# Editing a minibinder against a GNAT superfamily N-acetyltransferase

The binder covers a patch of its target where a helix lies beside short stretches of strand and loop, a surface of arginines, histidines and a few greasy side chains. The target is a GNAT superfamily N-acetyltransferase from Actinomycetes, possibly one domain of a larger protein, and the binder is a 65-residue design with two helices. Every structure and binding effect described here, however plausible, is computed and has not been measured.

Target sequence: MKASTMPLREVPVDHHLARRAQRAYMEELHRRFGFAPGPLDAPEPGATYVVATAGIHPVAYGGIRPAVGHEDAIIEGAAEVKRMWVHPDWRGAGLGARVLSRLEELAAARGCAQMILDTNGALKEAISLYGRAGYQRIQRYNDNSEAELFFAKDLS

Starting binder: SKLDRELAKVLKEEYDDLLEDLETAYEKRGEYSKKEYIEKVKYIIQQYKDAVAEVLQMYEIAKNQ

This is the structural model for those sequences.
């Protein structure tokens, strides 16, 4: 199966594919960087995930949610990218870009004019993906102490 | 049987963990009434059954490609 034709599915956060993808992501972060595994994401209004599958297994995923800034203040007209992961065996074939593009389409369909995100500087594959997808560096917009870099892209 | 092993591995761990977390929340933290606990157990079991059916469907689709 090729990355260009791999099925992408929009699923809620409590779907078995999303839960398994999040576990795989957290296991990789722990293995590579020593990050402590956190709890799986809980359902929240406006949050959704896109998962790519190979057979029965999730091999990439990303999510969006309504954007919040300092003190959880709503950032109007923005969707926040949350969790971007591609299984190591599928990297370098454009699968991450397909997932990210699908999230941008979902955000635009919801009336968002902008995508924003924070990330850790150690996550070099994701940072490279955002650059290639036209995201630009911006100033910090939230209180997330784990975030080191902030990016945005206009959806117009 | 290969499918059965993969299905058991993928799904059993996920849904066993959910049931264990729910049991802890009920028994040790007192977070739910007995009625609420039973309803949540039924929901998790139904999610498991639905996930099994979906994984079988996904397997059939992948096999035919």
């Amino acid at each position: 199966m090729k990355a260009s034709t791999m099925p992408l599915r929009e699923v809620p956060v409590d779907h078995h594919l999303a839960r398994r993808a999040q576990r795989a992501y957290m296991e990789e972060l722990h293995r590579r960087f020593g990050f402590a595994p956190g709890p799986l994401d809980a359902p929240e209004p406006g949050a959704t995930y896109v998962v790519a599958t190979a057979g029965i297994h999730p091999v990439a995923y990303g999510g969006i949610r309504p954007a919040v800034g300092h003190e959880d203040a709503i950032i109007e007209g923005a969707a926040e990218v949350k969790r971007m992961w591609v299984h190591p065996d599928w990297r370098g074939a454009g699968l991450g870009a397909r997932v990210l593009s699908r999230l941008e389409e979902l955000a635009a369909a919801r009336g968002c004019a902008q995508m924003i995100l924070d990330t850790n500087g150690a996550l070099k594959e994701a940072i490279s993906l955002y650059g290639r997808a036209g995201y630009q560096r911006i100033q910090r917009y939230n209180d997330n102490s784990e975030a080191e870099l902030f990016f945005a892209k206009d959806l117009s | 049987s290969k499918l059965d092993r993969e299905l058991a591995k993928v799904l059993k761990e996920e849904y066993d963990d959910l049931l264990e977390d729910l049991e802890t929340a009920y028994e040790k933290r007192g977070e739910y009434s007995k009625k609420e606990y039973i309803e949540k157990v039924k929901y998790i079991i139904q999610q498991y059954k639905d996930a099994v059916a979906e994984v079988l469907q996904m397997y059939e689709i992948a096999k035919n490609q």

Each trial edits the incumbent, the best design so far, and is compared with it. Edits always name binder residues.

## Trial 1: Ala51Val and Met58Tyr

What do Ala51Val and Met58Tyr do to affinity for the target?

Prediction: They lower it. In the incumbent's second helix, Ala51 rests on the target's His16, and Met58 lies against its Leu17, Thr53 and Ile56. The variant cannot be placed on the target with confidence. Both new side chains are bulkier and may crowd the interface, but their effects cannot be separated. The starting design stays.

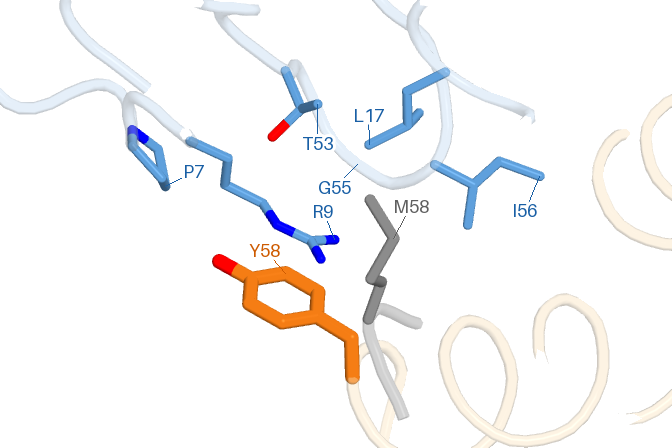
Met58Tyr, laid onto the earlier pose near target Leu17, Thr53 and Ile56, with the old side chain gray, the new one orange and target residues blue. Only one of the repeated predictions is pictured each time, with dashes for its possible hydrogen bonds; the text counts only contacts that most of the models share.

## Trial 2: Glu54Lys and Gln65Phe

Are Glu54Lys and Gln65Phe a help, a hindrance or neither for binding?

Prediction: A hindrance. Glu54, in the second helix, forms a salt bridge with the target's Arg9 and hydrogen bonds with its His15 and His16, while the terminal Gln65 only grazes target Met1. No reliable pose emerges for the variant. A positive lysine facing Arg9 is the likelier cause, though it is not tested alone. Neither edit is kept.

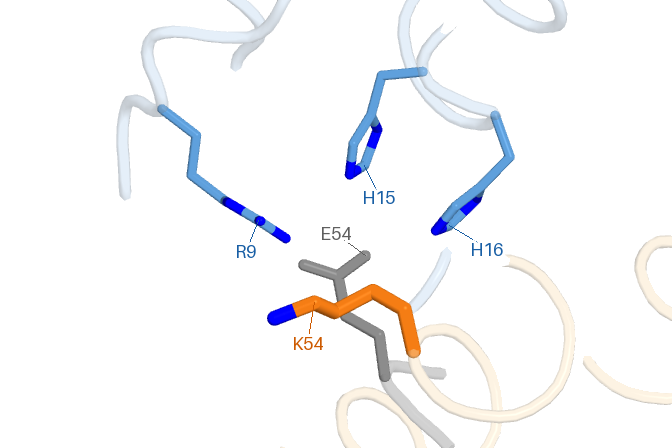
Glu54Lys, laid onto the earlier pose beside target Arg9, His15 and His16.

## Trial 3: Glu54Asp

Would the Glu54Asp variant be preferred over the incumbent for engaging the target?

Prediction: Yes, it is expected to bind far better. Aspartate keeps the salt bridge to target Arg9 and the hydrogen bond to His16, gives up the bond to His15, and now packs against His16. Being one carbon shorter, it may deliver the same charge with a closer fit and less flexibility to lose on binding. This variant becomes the incumbent.

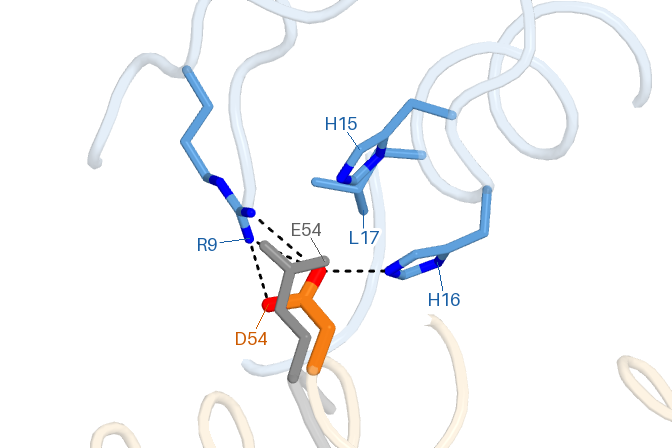
Glu54Asp with target Arg9, His15, His16 and Leu17.

## Trial 4: Asp54Glu and Gln65Ser

How do Asp54Glu and Gln65Ser change affinity?

Prediction: They lower it sharply. Asp54 engages the target's Arg9 and His16, and Gln65 skims its Met1, but the variant has no trustworthy pose. Undoing the previous gain plausibly explains much of the drop. Yet the starting design docks with Glu54, so the serine may also matter. The incumbent stands.

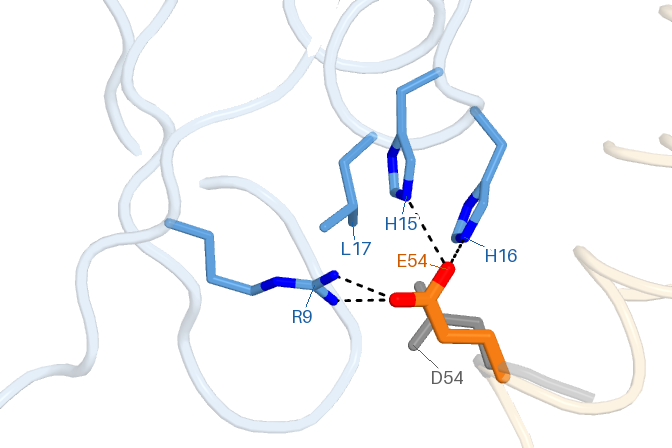
Asp54Glu with target Arg9, His15, His16 and Leu17.

## Trial 5: Glu13Ile

What is the verdict on Glu13Ile: help, hindrance or neither?

Prediction: Neither, really. Position 13, in the binder's first helix, makes no lasting contact with the target as glutamate or as isoleucine. The greasy side chain apparently finds nothing to cover, and Glu13 stays.

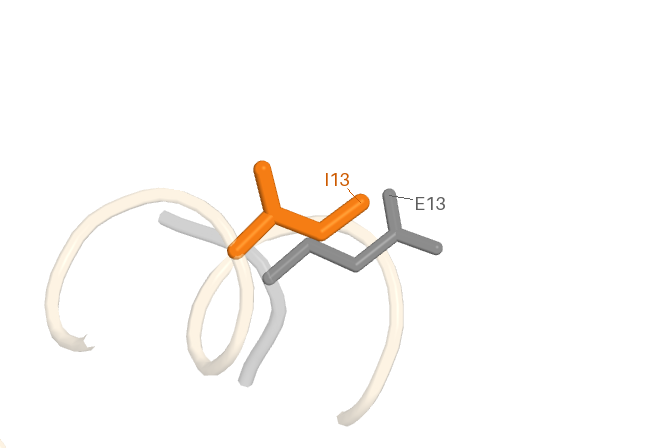
Glu13Ile, with no target residue close enough to be drawn.

## Trial 6: Gln47Trp and Ala51Arg

Would a variant with Gln47Trp and Ala51Arg be favored over the incumbent?

Prediction: No, the incumbent should bind better. Trp47, in the second helix, keeps glutamine's hydrogen bonds to target Asp14 and adds packing on Pro12, Asp14 and His15. Arg51 reaches target His15 as well as His16, which alanine already touches, but brings its positive charge close to Arg19.

The binder shifts. Its Glu6 and Asp17 gain contacts with target His57 and Arg19 respectively, while its Glu14, Tyr43 and Val55 lose theirs with Arg23, Asp14 and Ile56. Repulsion and displacement may outweigh the added packing. Both edits are dropped.

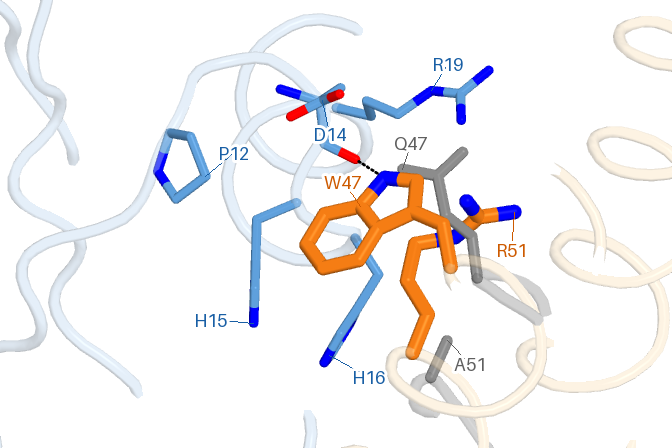
Gln47Trp and Ala51Arg with target Pro12, Asp14, His15, His16 and Arg19.

## Trial 7: Tyr43Phe and Asp54Glu

What happens to affinity with Tyr43Phe and Asp54Glu?

Prediction: It falls steeply. Tyr43, in the second helix, hydrogen bonds to target Asp14, and phenylalanine, lacking the hydroxyl, loses that contact. Glu54 keeps its links to target Arg9 and His16 and regains His15, but no longer packs on His16. Binder Met58 also leaves target Leu17, although Tyr15 gains a hydrogen bond to Arg19. Either edit could contribute, and neither is kept.

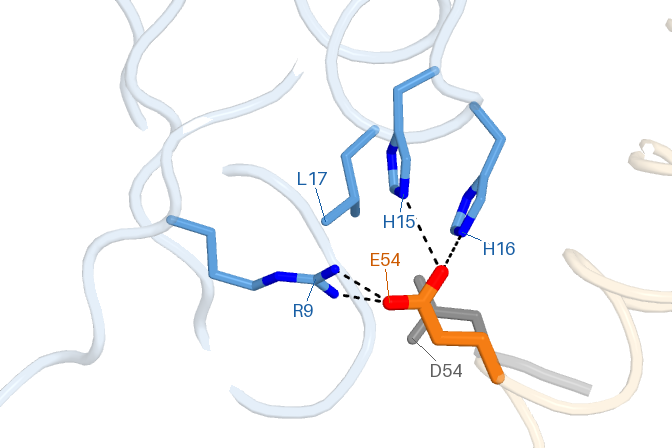
Asp54Glu with target Arg9, His15, His16 and Leu17.

## Trial 8: Met58His

Does Met58His help binding, hinder it or do neither?

Prediction: It hinders it greatly. Met58 fits against the target's Leu17, Thr53 and Ile56, and with histidine there the binder has no dependable pose. This largely nonpolar patch probably suits a flexible, greasy chain better than a rigid, polar ring, which also fits the earlier result with tyrosine. Met58 stays.

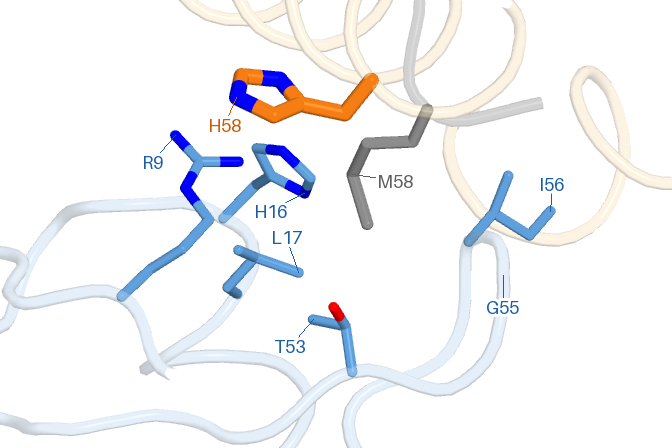
Met58His among target Leu17, Thr53, Gly55 and Ile56.

## Trial 9: Glu14Lys and Tyr43Val

Would the variant carrying Glu14Lys and Tyr43Val be preferred?

Prediction: No, the incumbent is expected to bind far better. Glu14, in the first helix, forms salt bridges with target Arg19 and Arg23, and Tyr43 bonds to target Asp14. The variant cannot be confidently docked. Lysine would face two like charges and valine cannot replace tyrosine's hydrogen bond, so both edits are plausible causes. Both are discarded.

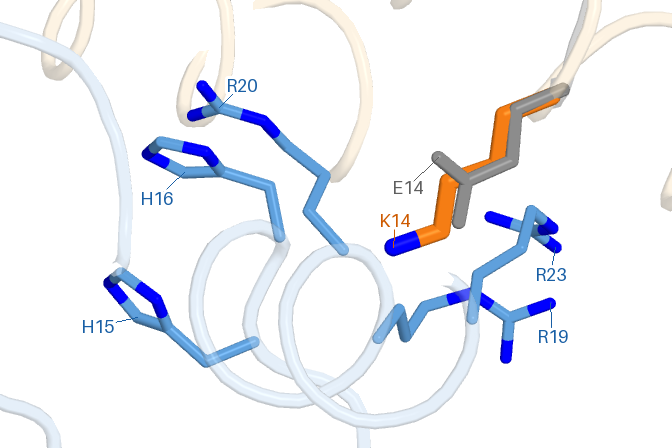
Glu14Lys, laid onto the earlier pose near target Arg19, Arg20 and Arg23.

## Trial 10: Asp21Arg and Glu27Lys

What do Asp21Arg and Glu27Lys do to affinity?

Prediction: They raise it. Neither first-helix position has a steady target contact beforehand. Afterward Arg21 just brushes the target's Pro39 and Leu40, and Lys27 still has none. The gains appear elsewhere: binder Tyr15 packs on target His16, Asp17 forms a salt bridge with Arg23, and Gln47 hydrogen bonds to Arg19. The effect seems indirect and cannot be assigned to either edit. Both enter the incumbent.

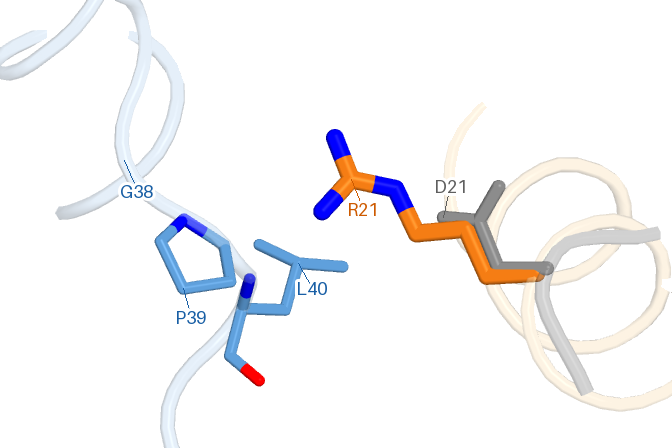
Asp21Arg near target Gly38, Pro39 and Leu40, with the old binder laid onto the new pose.

## Trial 11: Glu13Ala and Tyr43Phe

Are Glu13Ala and Tyr43Phe a help, a hindrance or neither?

Prediction: A hindrance. Glu13 now grazes target Arg23, a touch that alanine loses. Phe43 stays marginally in reach of target Asp14 but cannot make tyrosine's hydrogen bond, and binder Gln47 loses its bond to target Arg19. Since position 13 tolerates isoleucine in an earlier design, the missing hydroxyl is the stronger suspect. The incumbent is unchanged.

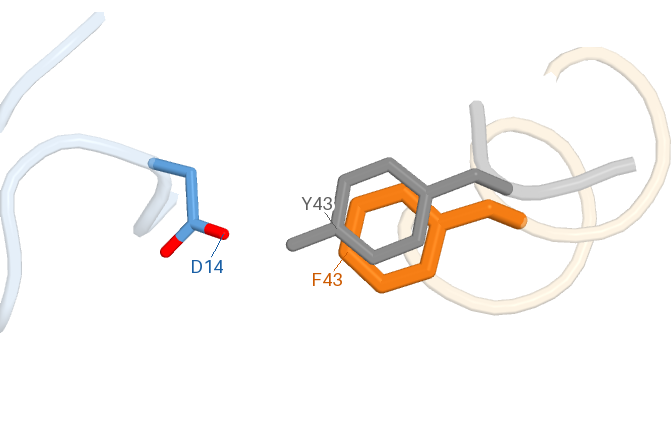
Tyr43Phe beside target Asp14.

## Trial 12: Glu23Ser and Ala62Val

Would Glu23Ser with Ala62Val engage the target better than the incumbent?

Prediction: Yes, far better in the model. Position 23, in the first helix, stays clear of the target. Near the end of the second helix, Val62 packs on target Gly55, which alanine hardly reaches. Glycine has no side chain, so it may leave room for the larger valine.

Binder Val10 also gains target Ile56. Around target Arg19, binder Asp17 forms a salt bridge and Arg21 brings a like charge close, while Glu14 and Leu18 stop packing there. Binder Tyr15 leaves target His16. Valine offers the more direct explanation, but neither edit is isolated. Both are carried forward.

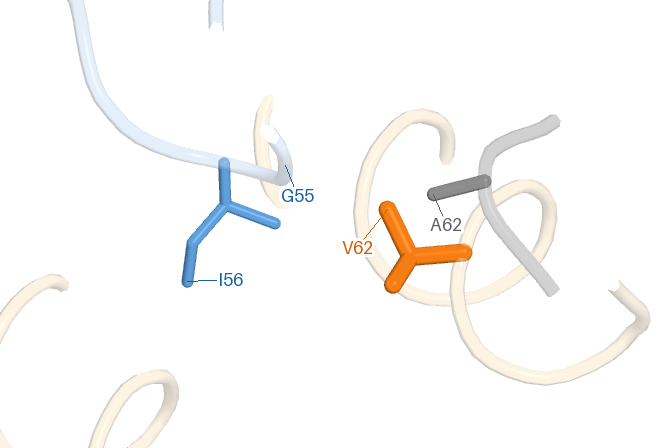
Ala62Val with target Gly55 and Ile56.

## Trial 13: Glu14Trp and Val55Thr

How does affinity respond to Glu14Trp and Val55Thr?

Prediction: It drops a long way. Trp14 spreads over target Arg19, Arg20 and Arg23 but sacrifices glutamate's salt bridge to Arg23. Thr55 packs on target Ile56, where valine lightly touches His16, Arg20 and Ile56. Binder Glu6, Val10 and Asp17 lose their respective contacts with target His57, Ile56 and Arg19. The new packing seems a poor trade for charge pairing, though the polar threonine may share the blame. Neither edit is kept.

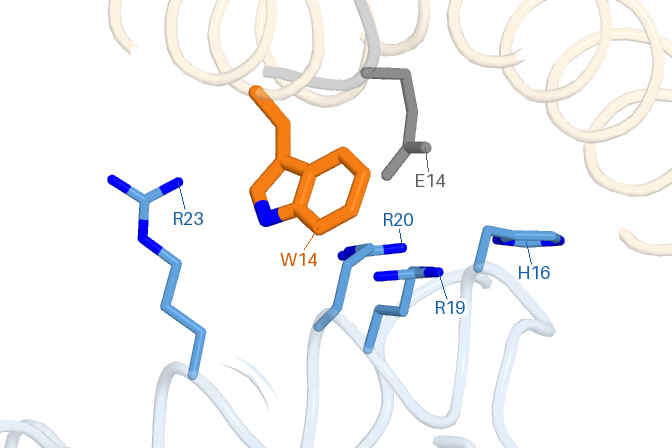
Glu14Trp with target His16, Arg19, Arg20 and Arg23.

## Trial 14: Val10Ile and Ala51Val

What is the verdict on Val10Ile together with Ala51Val?

Prediction: A serious hindrance. Each larger side chain keeps its partners, Ile10 on target Arg20 and Ile56, and Val51 on target His16. However, binder Met58 slips from target Leu17 and Thr53 to Gly55, which Val62 loses, while binder Leu7 and Asp54 pick up target Ile56. Added bulk at one or both positions may unseat the second helix. The incumbent holds.

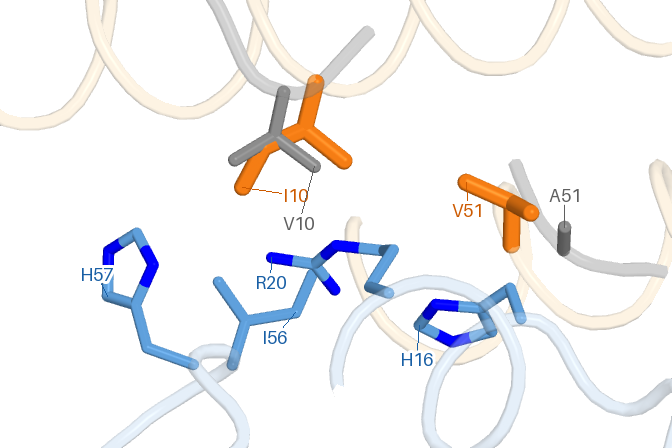
Val10Ile and Ala51Val with target His16, Arg20, Ile56 and His57.

## Trial 15: Glu6Asp and Leu7Glu

Would the Glu6Asp and Leu7Glu variant be chosen over the incumbent?

Prediction: No, the incumbent is modelled to bind better. Early in the first helix, Asp6 keeps glutamate's hydrogen bond to target His57 and adds packing on it. Glu7, like leucine, only skims target Ile56. These contacts do not explain the decline, though a charge beside the greasy Ile56 could be unfavorable. Both edits are dropped.

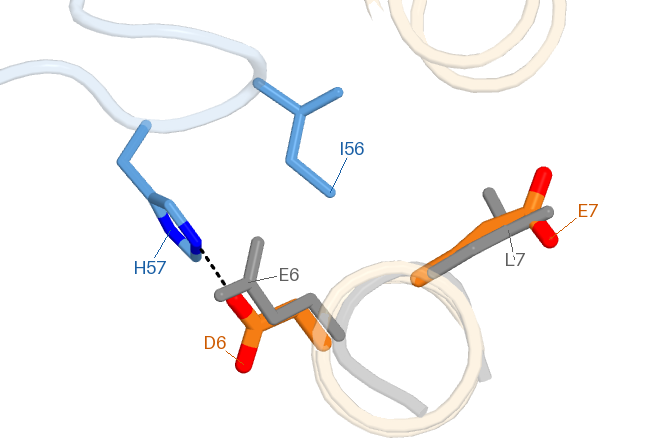
Glu6Asp and Leu7Glu with target Ile56 and His57.

## Trial 16: Val55Ile

What does Val55Ile do to affinity?

Prediction: It leaves it about the same. Valine lightly touches target His16, Arg20 and Ile56, whereas isoleucine packs on His16. Meanwhile binder Val10 loses its packing on target Arg20, so gain and loss may cancel. Val55 stays.

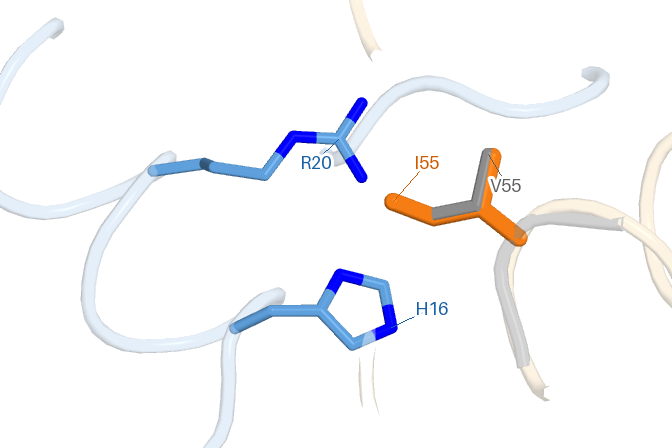
Val55Ile with target His16 and Arg20.

## Trial 17: Glu6Gln

Is Glu6Gln a help, a hindrance or neither?

Prediction: Neither, to any clear degree. Glutamate hydrogen bonds to target His57, and the uncharged glutamine packs against it instead. Neither the charge nor that particular bond appears essential. The incumbent keeps Glu6.

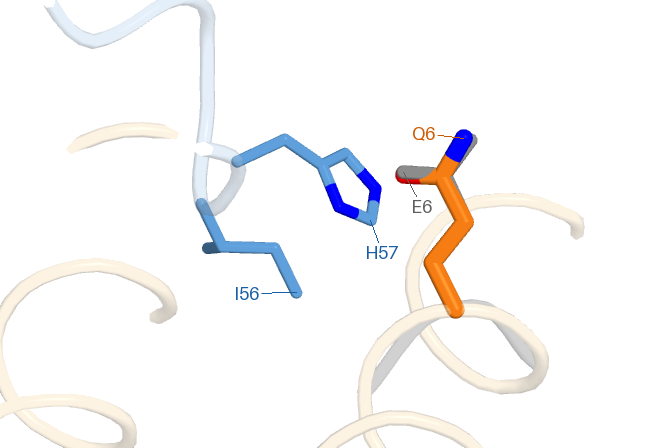
Glu6Gln with target Ile56 and His57.

## Trial 18: Leu7Trp and Val10Tyr

Would a variant with Leu7Trp and Val10Tyr be preferred for engaging the target?

Prediction: No, the incumbent should bind far better. Trp7 packs on target Ile56, which leucine only grazes, while Tyr10 keeps valine's contact with target Arg20 but loses Ile56. The binder moves, perhaps to accommodate the rings. Its Leu3, Leu18 and Gln47 gain contacts with target His57, Arg19 and Asp14 respectively, and its Arg21 moves away from Arg19. But Glu6 loses its bond to target His57, and Asp17 its salt bridge to Arg19. Neither edit is kept.

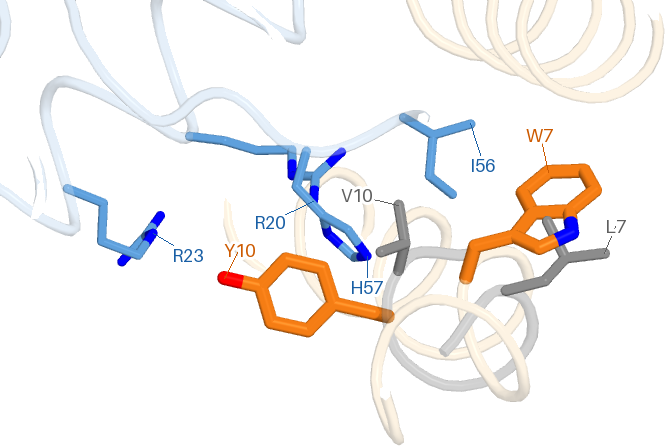
Val10Tyr and Leu7Trp with target Arg20, Arg23, Ile56 and His57.

## Trial 19: Gln47Ala and Asp54Glu

What do Gln47Ala and Asp54Glu do to affinity?

Prediction: They lower it. Alanine loses glutamine's hydrogen bond to the backbone of target Asp14. Glu54 keeps aspartate's contacts with target Arg9 and His16 and adds a bond to His15, yet binder Met58 again leaves target Leu17. The longer acid may disturb that nearby packing, though the lost backbone bond could also count. The incumbent stays.

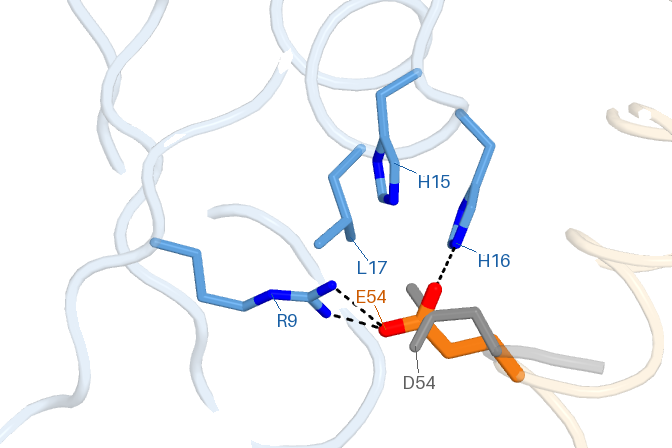
Asp54Glu with target Arg9, His15, His16 and Leu17.

## The best design and what the target wants

The best design is the one from trial 12, carrying Asp21Arg, Glu23Ser, Glu27Lys, Glu54Asp and Ala62Val. It is predicted to bind far better than the start, with a confidently modelled interface.

Final binder: SKLDRELAKVLKEEYDDLLERLSTAYKKRGEYSKKEYIEKVKYIIQQYKDAVADVLQMYEIVKNQ

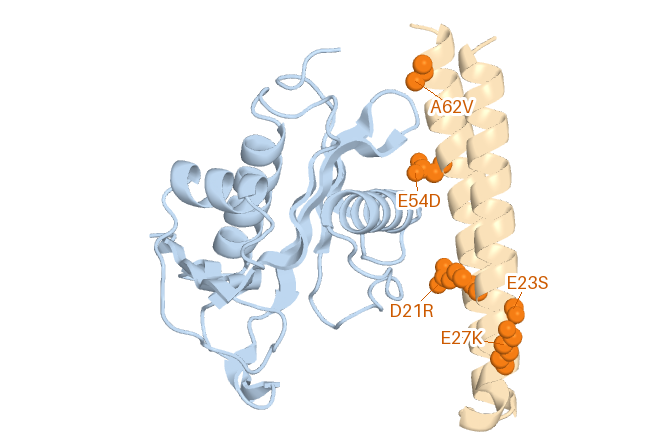
The whole final complex, with the target pale blue, the binder pale orange and the side chains that differ from the start as orange spheres.

The predictions favor acids facing the target's arginines. The clearest case is a short one, binder Asp54, against target Arg9 and His16. Binder Glu14 pairs with target Arg23, and binder Asp17 with Arg19 and Arg23. Binder Tyr43 and Gln47 supply hydrogen bonds to target Asp14, while position 6, beside target His57, accepts glutamate or glutamine.

For packing, the predictions favor modest nonpolar side chains: flexible Met58 on target Leu17, Thr53 and Ile56, Val10 on Arg20 and Ile56, Ala51 on His16, and Val62 on Gly55. Binder position 55 takes valine or isoleucine.

They disfavor lysine at binder positions 14 and 54, glutamate in place of Asp54, rings at 58, extra bulk at 10 and 51, and loss of the Tyr43 hydroxyl. Apart from the aspartate preference at 54 and the cost of histidine at 58, these warnings rest on paired edits and are less certain.